# Recognizing a mixed surface on purine nucleoside phosphorylase

This site on a purine nucleoside phosphorylase from Pseudomonadota sets nonpolar side chains among charges, amides and exposed backbone. A binder must cover the former while offering the latter partners to replace the water they lose.

Target sequence: MQNPFILHQTDCKSVHVLQTHRNLMPKQHSQLDVQPNNNNDAALQHIKHHYQLPHQPFFMQQVHGTDRVALIEPPKKHFWQSADAIFTQHQDIICTIMTADCLPVLISDTKASFVAAVHCGWRSLYHGILTQVLNDINSMHSLVVWFGPAICQKHYQVDKAFKEYYLQTQPAAEQAFTDIVNNHCYADLKALAMVQLAQYDVARIVDSEICTFADNQYYSWRRNKTTARQASMIWIKTRPEGL

The starting binder, a 65-residue miniprotein with two helices: MSYPIFRVSDRPSFRYIRRLIKSGQRSINRNGKLSEKQKESYRRQFKRLLSNLEYAYNGGSRRRR

The two are predicted to dock like this:
Amino acid sequence: MQNPFILHQTDCKSVHVLQTHRNLMPKQHSQLDVQPNNNNDAALQHIKHHYQLPHQPFFMQQVHGTDRVALIEPPKKHFWQSADAIFTQHQDIICTIMTADCLPVLISDTKASFVAAVHCGWRSLYHGILTQVLNDINSMHSLVVWFGPAICQKHYQVDKAFKEYYLQTQPAAEQAFTDIVNNHCYADLKALAMVQLAQYDVARIVDSEICTFADNQYYSWRRNKTTARQASMIWIKTRPEGL
Amino acid sequence: MSYPIFRVSDRPSFRYIRRLIKSGQRSINRNGKLSEKQKESYRRQFKRLLSNLEYAYNGGSRRRR
């Protein structure tokens, strides 16, 4: 994946994305893991310096819930709040999440009026995290969405009870599941997210086309129970005046 | 020296996302747990999303109609 990239741009603003993976910085890290362990932030500090990020990224305490954080200034430490979505209307503030199979959904709008990073595990999707964060933001403009690296349907086996449980509350999500064979099926996190996103005026959805289970450059808990993580980061930059 | 930044094209992701939207439309039409009012609402939502995706894929140009 080419990094960083511009997801969307207006006359005066650009929306930037950075997606990490284990081989992103091979000179500094043989296996780049963004999870802050034992007060060691070296990975994030090297990423900040190398990519000239506006500040050091910090992670919220992700708990597979639906709580959200609205930022007006950069966070100052990791795990300052339990939440699974984070957004800002300010430039030079990084919204970030870490994953190893759960779907990172990065969101802005056609005017670059906000950015959001949403940790879309199945529990958070089931309880409507995308609907809740987008209603909190209440953008007056069409949405621009990026789906980051996640477990693909081929490798996301779930049982019959899971499918039945999900569809009791979200019957419109049926297409996200394959047919039941031998008491199991396969779930598509992007399809689950899209049922919620379809309720909004979405200008475009860009897919990373990366399966974390299949691509060993990405950490996958389903593949080998790893505690290592990659990060998905989104922020707004303003263009210099007089350009 | 900073690393180059590039713009994301919509073309690489179009086929998969389009396939998901079309599968969603079919699933809604045959869904026995949705009322007709709910089906009509989802049909409109997915139709709008598909139209937006195709517009973006064509570089923002309209094609026929």

All structures and binding outcomes here are computed, not measured. Each round mutates the best design so far, called the incumbent.

## The polar rim

Round 1 introduces F46Y in the binder's second helix, where phenylalanine packs against the target's Ala198. Predicted binding improves, and this design becomes the incumbent. Tyrosine keeps the packing and adds a hydrogen bond to the target's Gln175, which probably explains the gain.

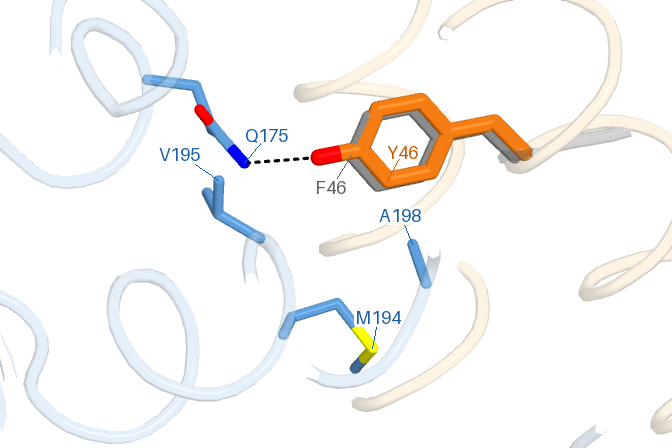
F46Y near the target's Gln175 and Ala198, with the old side chain gray, the new one orange and target residues blue. The close-ups each come from a single predicted structure, whose polar contacts are dashed; a bond that most other predictions lack is treated as absent in the text.

Round 2 pairs Y16R with S23R in the first helix. The binder's Tyr16 hydrogen-bonds to the target's Asp188 and rests on Lys190, while its Ser23 only grazes the target's Gln175. Relative to the incumbent, the pair makes a better predicted binder, and both mutations carry forward with F46Y.

Arg16 forms a salt bridge with the target's Glu209. Arg23 takes over the target's Asp188 as a salt-bridge partner and hydrogen-bonds to Gln153 and the Gln175 backbone. Complementary charge plausibly helps, though neither arginine can be credited separately.

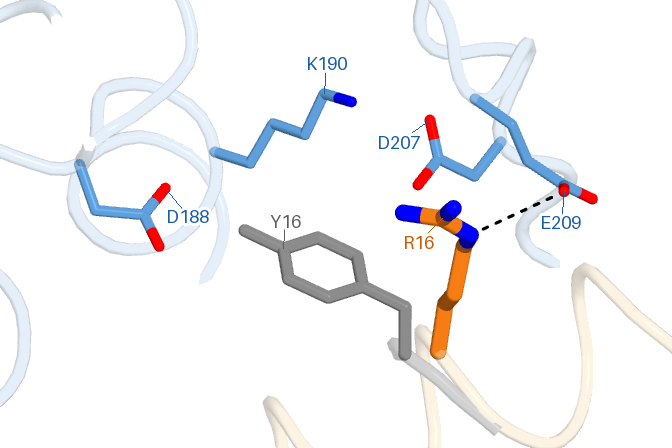
Y16R with the target's Asp188, Lys190 and Glu209.

Round 3 makes K33R in the loop between the helices, where lysine touches the target's Pro171. The binder is expected to bind as before, so the incumbent stays. Arginine keeps that contact and reaches the target's Leu167 and Glu174, but its salt bridge to the glutamate may merely repay the cost of displacing water.

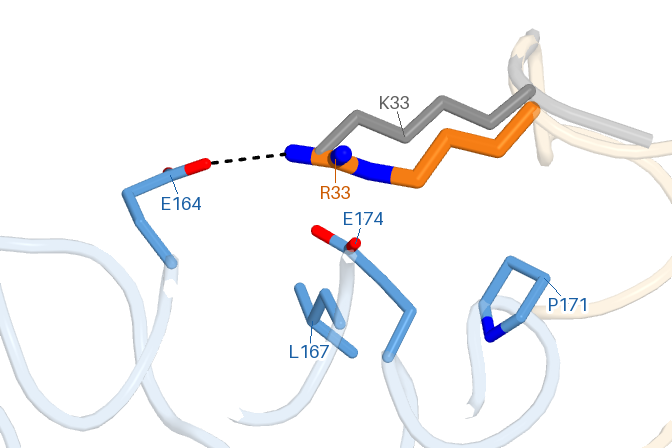
K33R beside the target's Leu167, Pro171 and Glu174.

## The target strand and the binder's ends

Round 4 combines S13N and A56D. The binder's Ser13, in the first helix, hydrogen-bonds to the target backbone at Ile205 and Asp207 and contacts Val206 and Glu209; its Ala56, in the second, touches the target's Arg204. The modeled complex suggests unchanged binding, and neither mutation is kept. Asn13 retains the Ile205 and Asp207 bonds but loses Glu209. Asp56 forms a salt bridge with Arg204 as the binder's Asp10 loses its own, possibly an even trade.

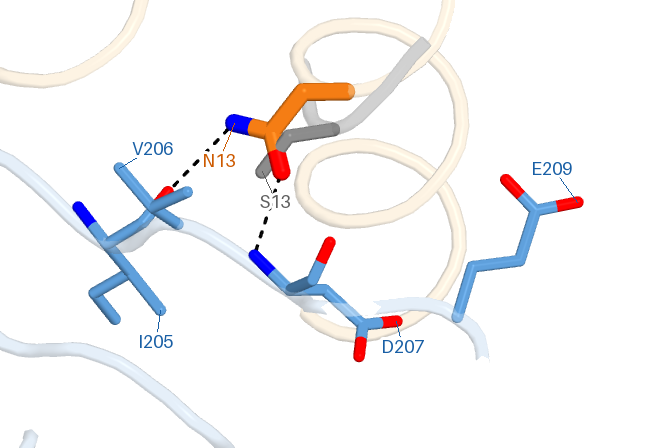
S13N against the target's Ile205, Val206, Asp207 and Glu209.

Round 5 tries Y3F in the binder's N-terminal loop, where tyrosine touches the target's Pro4 and Tyr51 and hydrogen-bonds to the latter's backbone. Predicted binding is unaffected. Phenylalanine finds no steady partner, suggesting that the tyrosine's contacts contribute little.

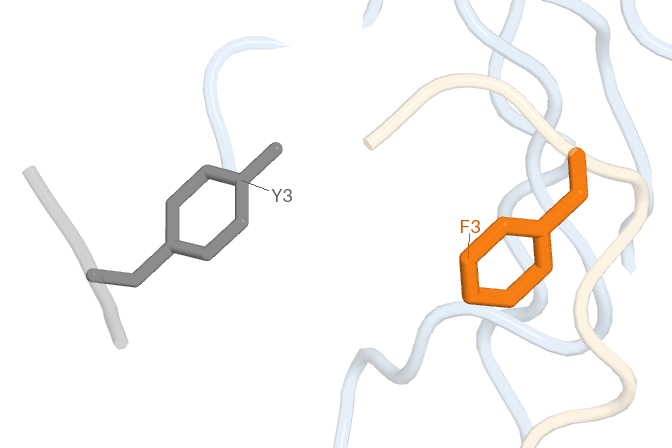
Y3F, with the old binder laid onto the new pose and no target residue near enough to draw.

Round 6 applies S13N alone, again replacing the serine that lies along the target strand. This makes a poorer predicted binder than the incumbent. Asparagine keeps the Ile205 and Asp207 bonds but not the packing, and the binder's Ile17 loses the target's Phe147 and Asp207. The larger amide may hold the helix away; if so, A56D perhaps offsets that cost in round 4.

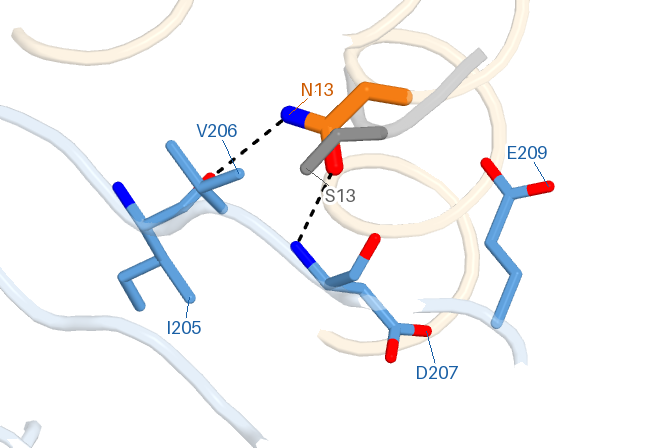
S13N alongside the target's Ile205, Val206, Asp207 and Glu209.

Round 7 places S61K late in the second helix, where serine has no lasting target contact. The binder is predicted to bind about as readily as before. Lysine finds no partner either, so the added charge apparently has nothing to act on.

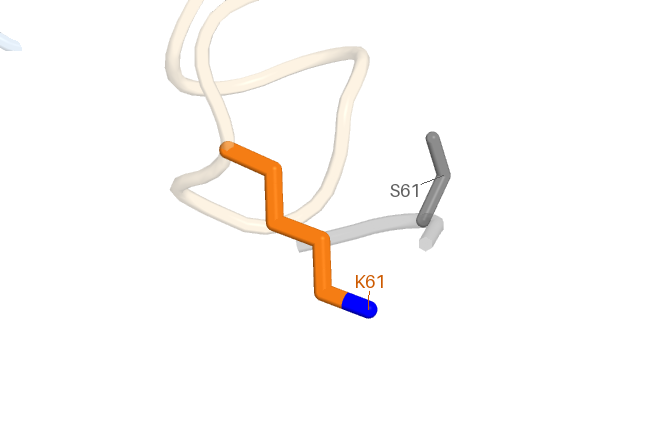
S61K, with the old binder superposed on the new pose and no target residue close enough to show.

Round 8 makes F6P in the N-terminal loop. The phenylalanine lies against the target's Gln2, Asn3 and Phe5, with a backbone hydrogen bond to Ile6. Modeling suggests no change in binding. Proline keeps only the Gln2 contact and the backbone bond, so the aromatic ring seems dispensable.

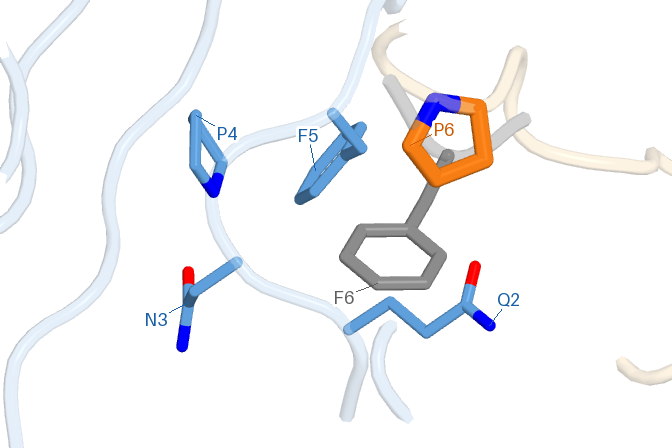
F6P near the target's Gln2, Asn3 and Phe5.

## The nonpolar patch and its surroundings

Round 9 joins Y3F with I17T. The binder's Tyr3 touches the target's Pro4 and Tyr51, while its Ile17, in the first helix, packs against the target's Phe147, Met194, Ile205 and Asp207. Predicted binding suffers greatly. Phe3 now touches the target's Phe5, and Thr17 retains only Ile205. Because Y3F alone is neutral, the likely cause is threonine, too small and polar to fill this hydrophobic space.

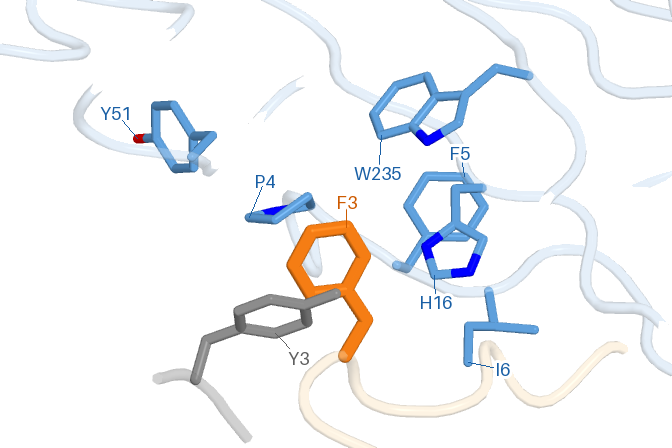
Y3F near the target's Pro4, Phe5 and Tyr51, with the old binder laid onto the new pose.

Round 10 tests L20F one helical turn along, where leucine sits on the target's Lys190, Ala191 and Met194. The result is a far poorer predicted binder than the incumbent. Phenylalanine trades Lys190 for the target's Gln175, and the binder's Ser13 and Ile17 both lose contacts. The rigid ring probably fits badly enough to shift the helix.

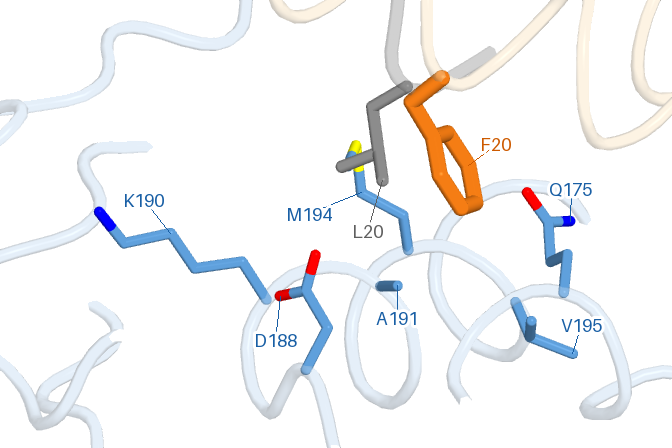
L20F among the target's Gln175, Lys190, Ala191 and Met194.

Round 11 brings S27I to the first helix, where serine nestles against the target's Gln175 and hydrogen-bonds to its backbone. The binder is now expected to bind much less readily. No reliable pose emerges, so the new contacts are unknown, but isoleucine lacks the hydroxyl and may crowd this close approach.

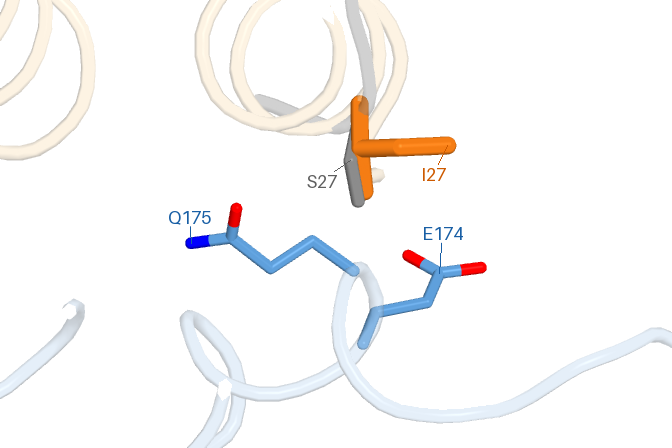
S27I beside the target's Glu174 and Gln175.

Round 12 makes F6L, replacing the ring that lies on the target's Gln2, Asn3 and Phe5. The model suggests that binding is unchanged. Leucine touches the target's Phe5, Leu7 and Val206 and keeps the backbone bond, consistent with a loop that accepts several arrangements.

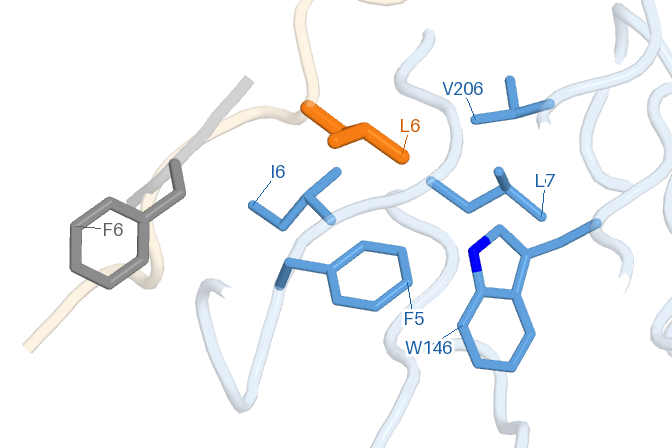
F6L near the target's Phe5, Leu7 and Val206, with the old binder overlaid on the new pose.

Round 13 introduces L49K in the second helix, where leucine packs among the target's Met194, Ala198, Val202 and Ile205. Predicted binding suffers severely. The complex cannot be placed with confidence, though burying a charge among these nonpolar groups is a plausible cause.

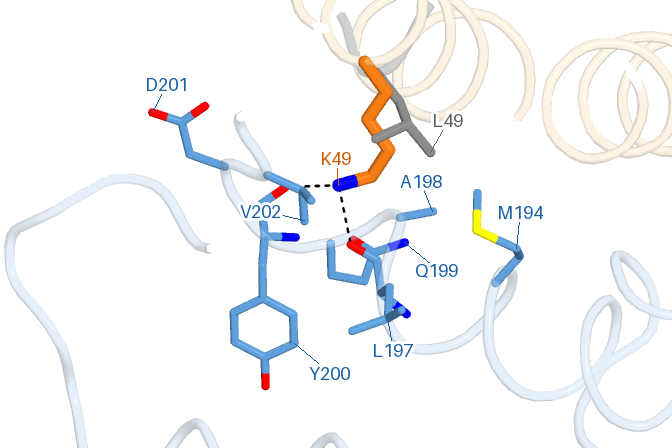
L49K with the target's Met194, Ala198 and Val202.

Round 14 combines F6H and S27K. The binder's Phe6 covers the target's N-terminal residues, and its Ser27 bonds to the target's Gln175 backbone. Together the mutations make a much poorer predicted binder than the incumbent. His6 hydrogen-bonds to the target's Gln2, while Lys27 touches Glu174 and Gln175 without the serine's bond. Neither is tested alone, but the earlier rounds at both positions point toward S27K.

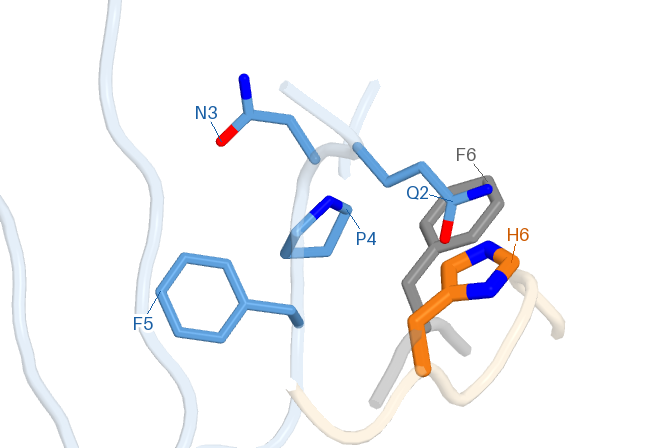
F6H beside the target's Gln2, Asn3 and Phe5.

Round 15 pairs F6L with K33R, replacing binder residues that touch the target's N-terminal segment and Pro171, respectively. The binder is expected to bind as before. Leu6 again finds the target's Phe5, Leu7 and Val206, and Arg33 touches Leu167 and Pro171, this time without a salt bridge. Two neutral mutations remain neutral together.

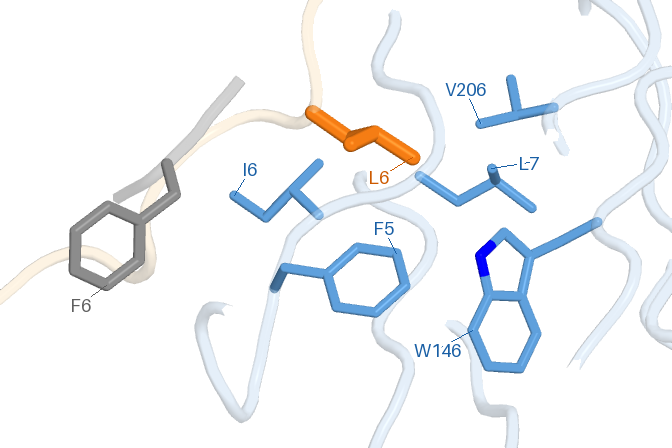
F6L with the target's Phe5, Leu7 and Val206, the old binder superposed on the new pose.

Round 16 tries L20K, replacing the leucine on the target's Lys190, Ala191 and Met194. The modeled complex suggests looser binding. Lysine gains a salt bridge to the target's Asp188 and keeps Lys190 and Met194, but loses Ala191. Its flexible chain may fit more easily than phenylalanine, yet the ion pair apparently cannot replace leucine's compact packing.

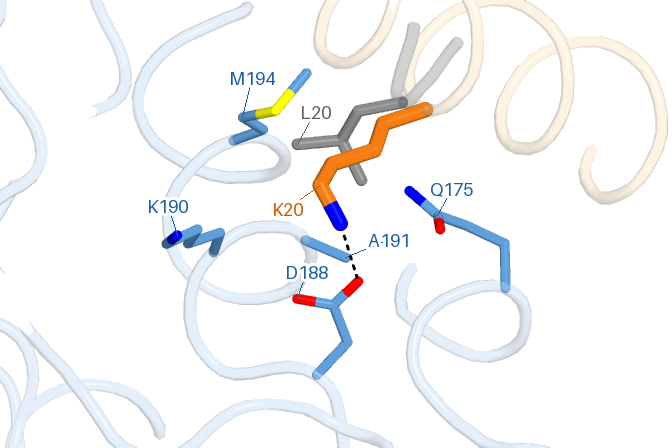
L20K near the target's Asp188, Lys190, Ala191 and Met194.

Round 17 combines Y3W and F6L, where the binder's tyrosine touches the target's Pro4 and Tyr51 and its phenylalanine touches Gln2, Asn3 and Phe5. Predicted binding is essentially unaffected. Trp3 spreads onto further target residues, including His16 and Trp235, and Leu6 reaches Leu7 and Val206. The binder's Arg7 and Val8 lose contacts, which may cancel any gain.

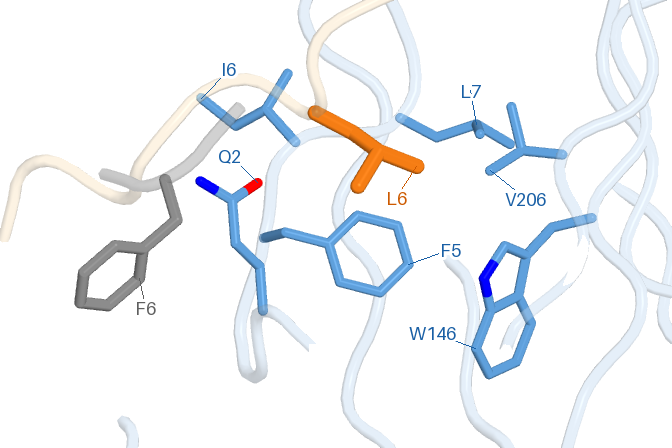
F6L among the target's Gln2, Phe5, Leu7 and Val206, with the old binder laid onto the new pose.

## The whole interface

The best design is the incumbent from round 2, carrying F46Y, Y16R and S23R. Its interface is modeled with confidence, and it is predicted to bind far better than the start.

Its sequence: MSYPIFRVSDRPSFRRIRRLIKRGQRSINRNGKLSEKQKESYRRQYKRLLSNLEYAYNGGSRRRR

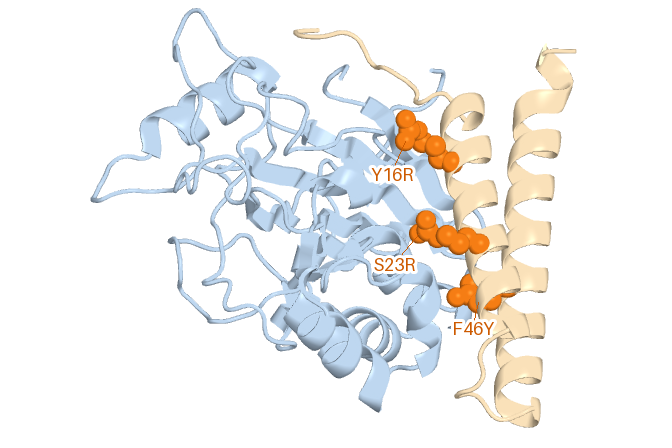
The final complex, with the target pale blue, the binder pale orange and side chains that differ from the start as orange spheres.

The predictions favor an aliphatic core of binder residues Ile17, Leu20 and Leu49 around the target's Met194, flanked by small serines at 13 and 27 that bond to target backbone. At the rim they favor Tyr46, reaching the target's Gln175, and the Arg16 and Arg23 pair, facing its Glu209 and Asp188. Binder positions 3, 6, 33 and 61 tolerate change without evident gain. The changes to avoid are polar or charged groups in the core, an aromatic ring at 20, and larger side chains in place of either serine.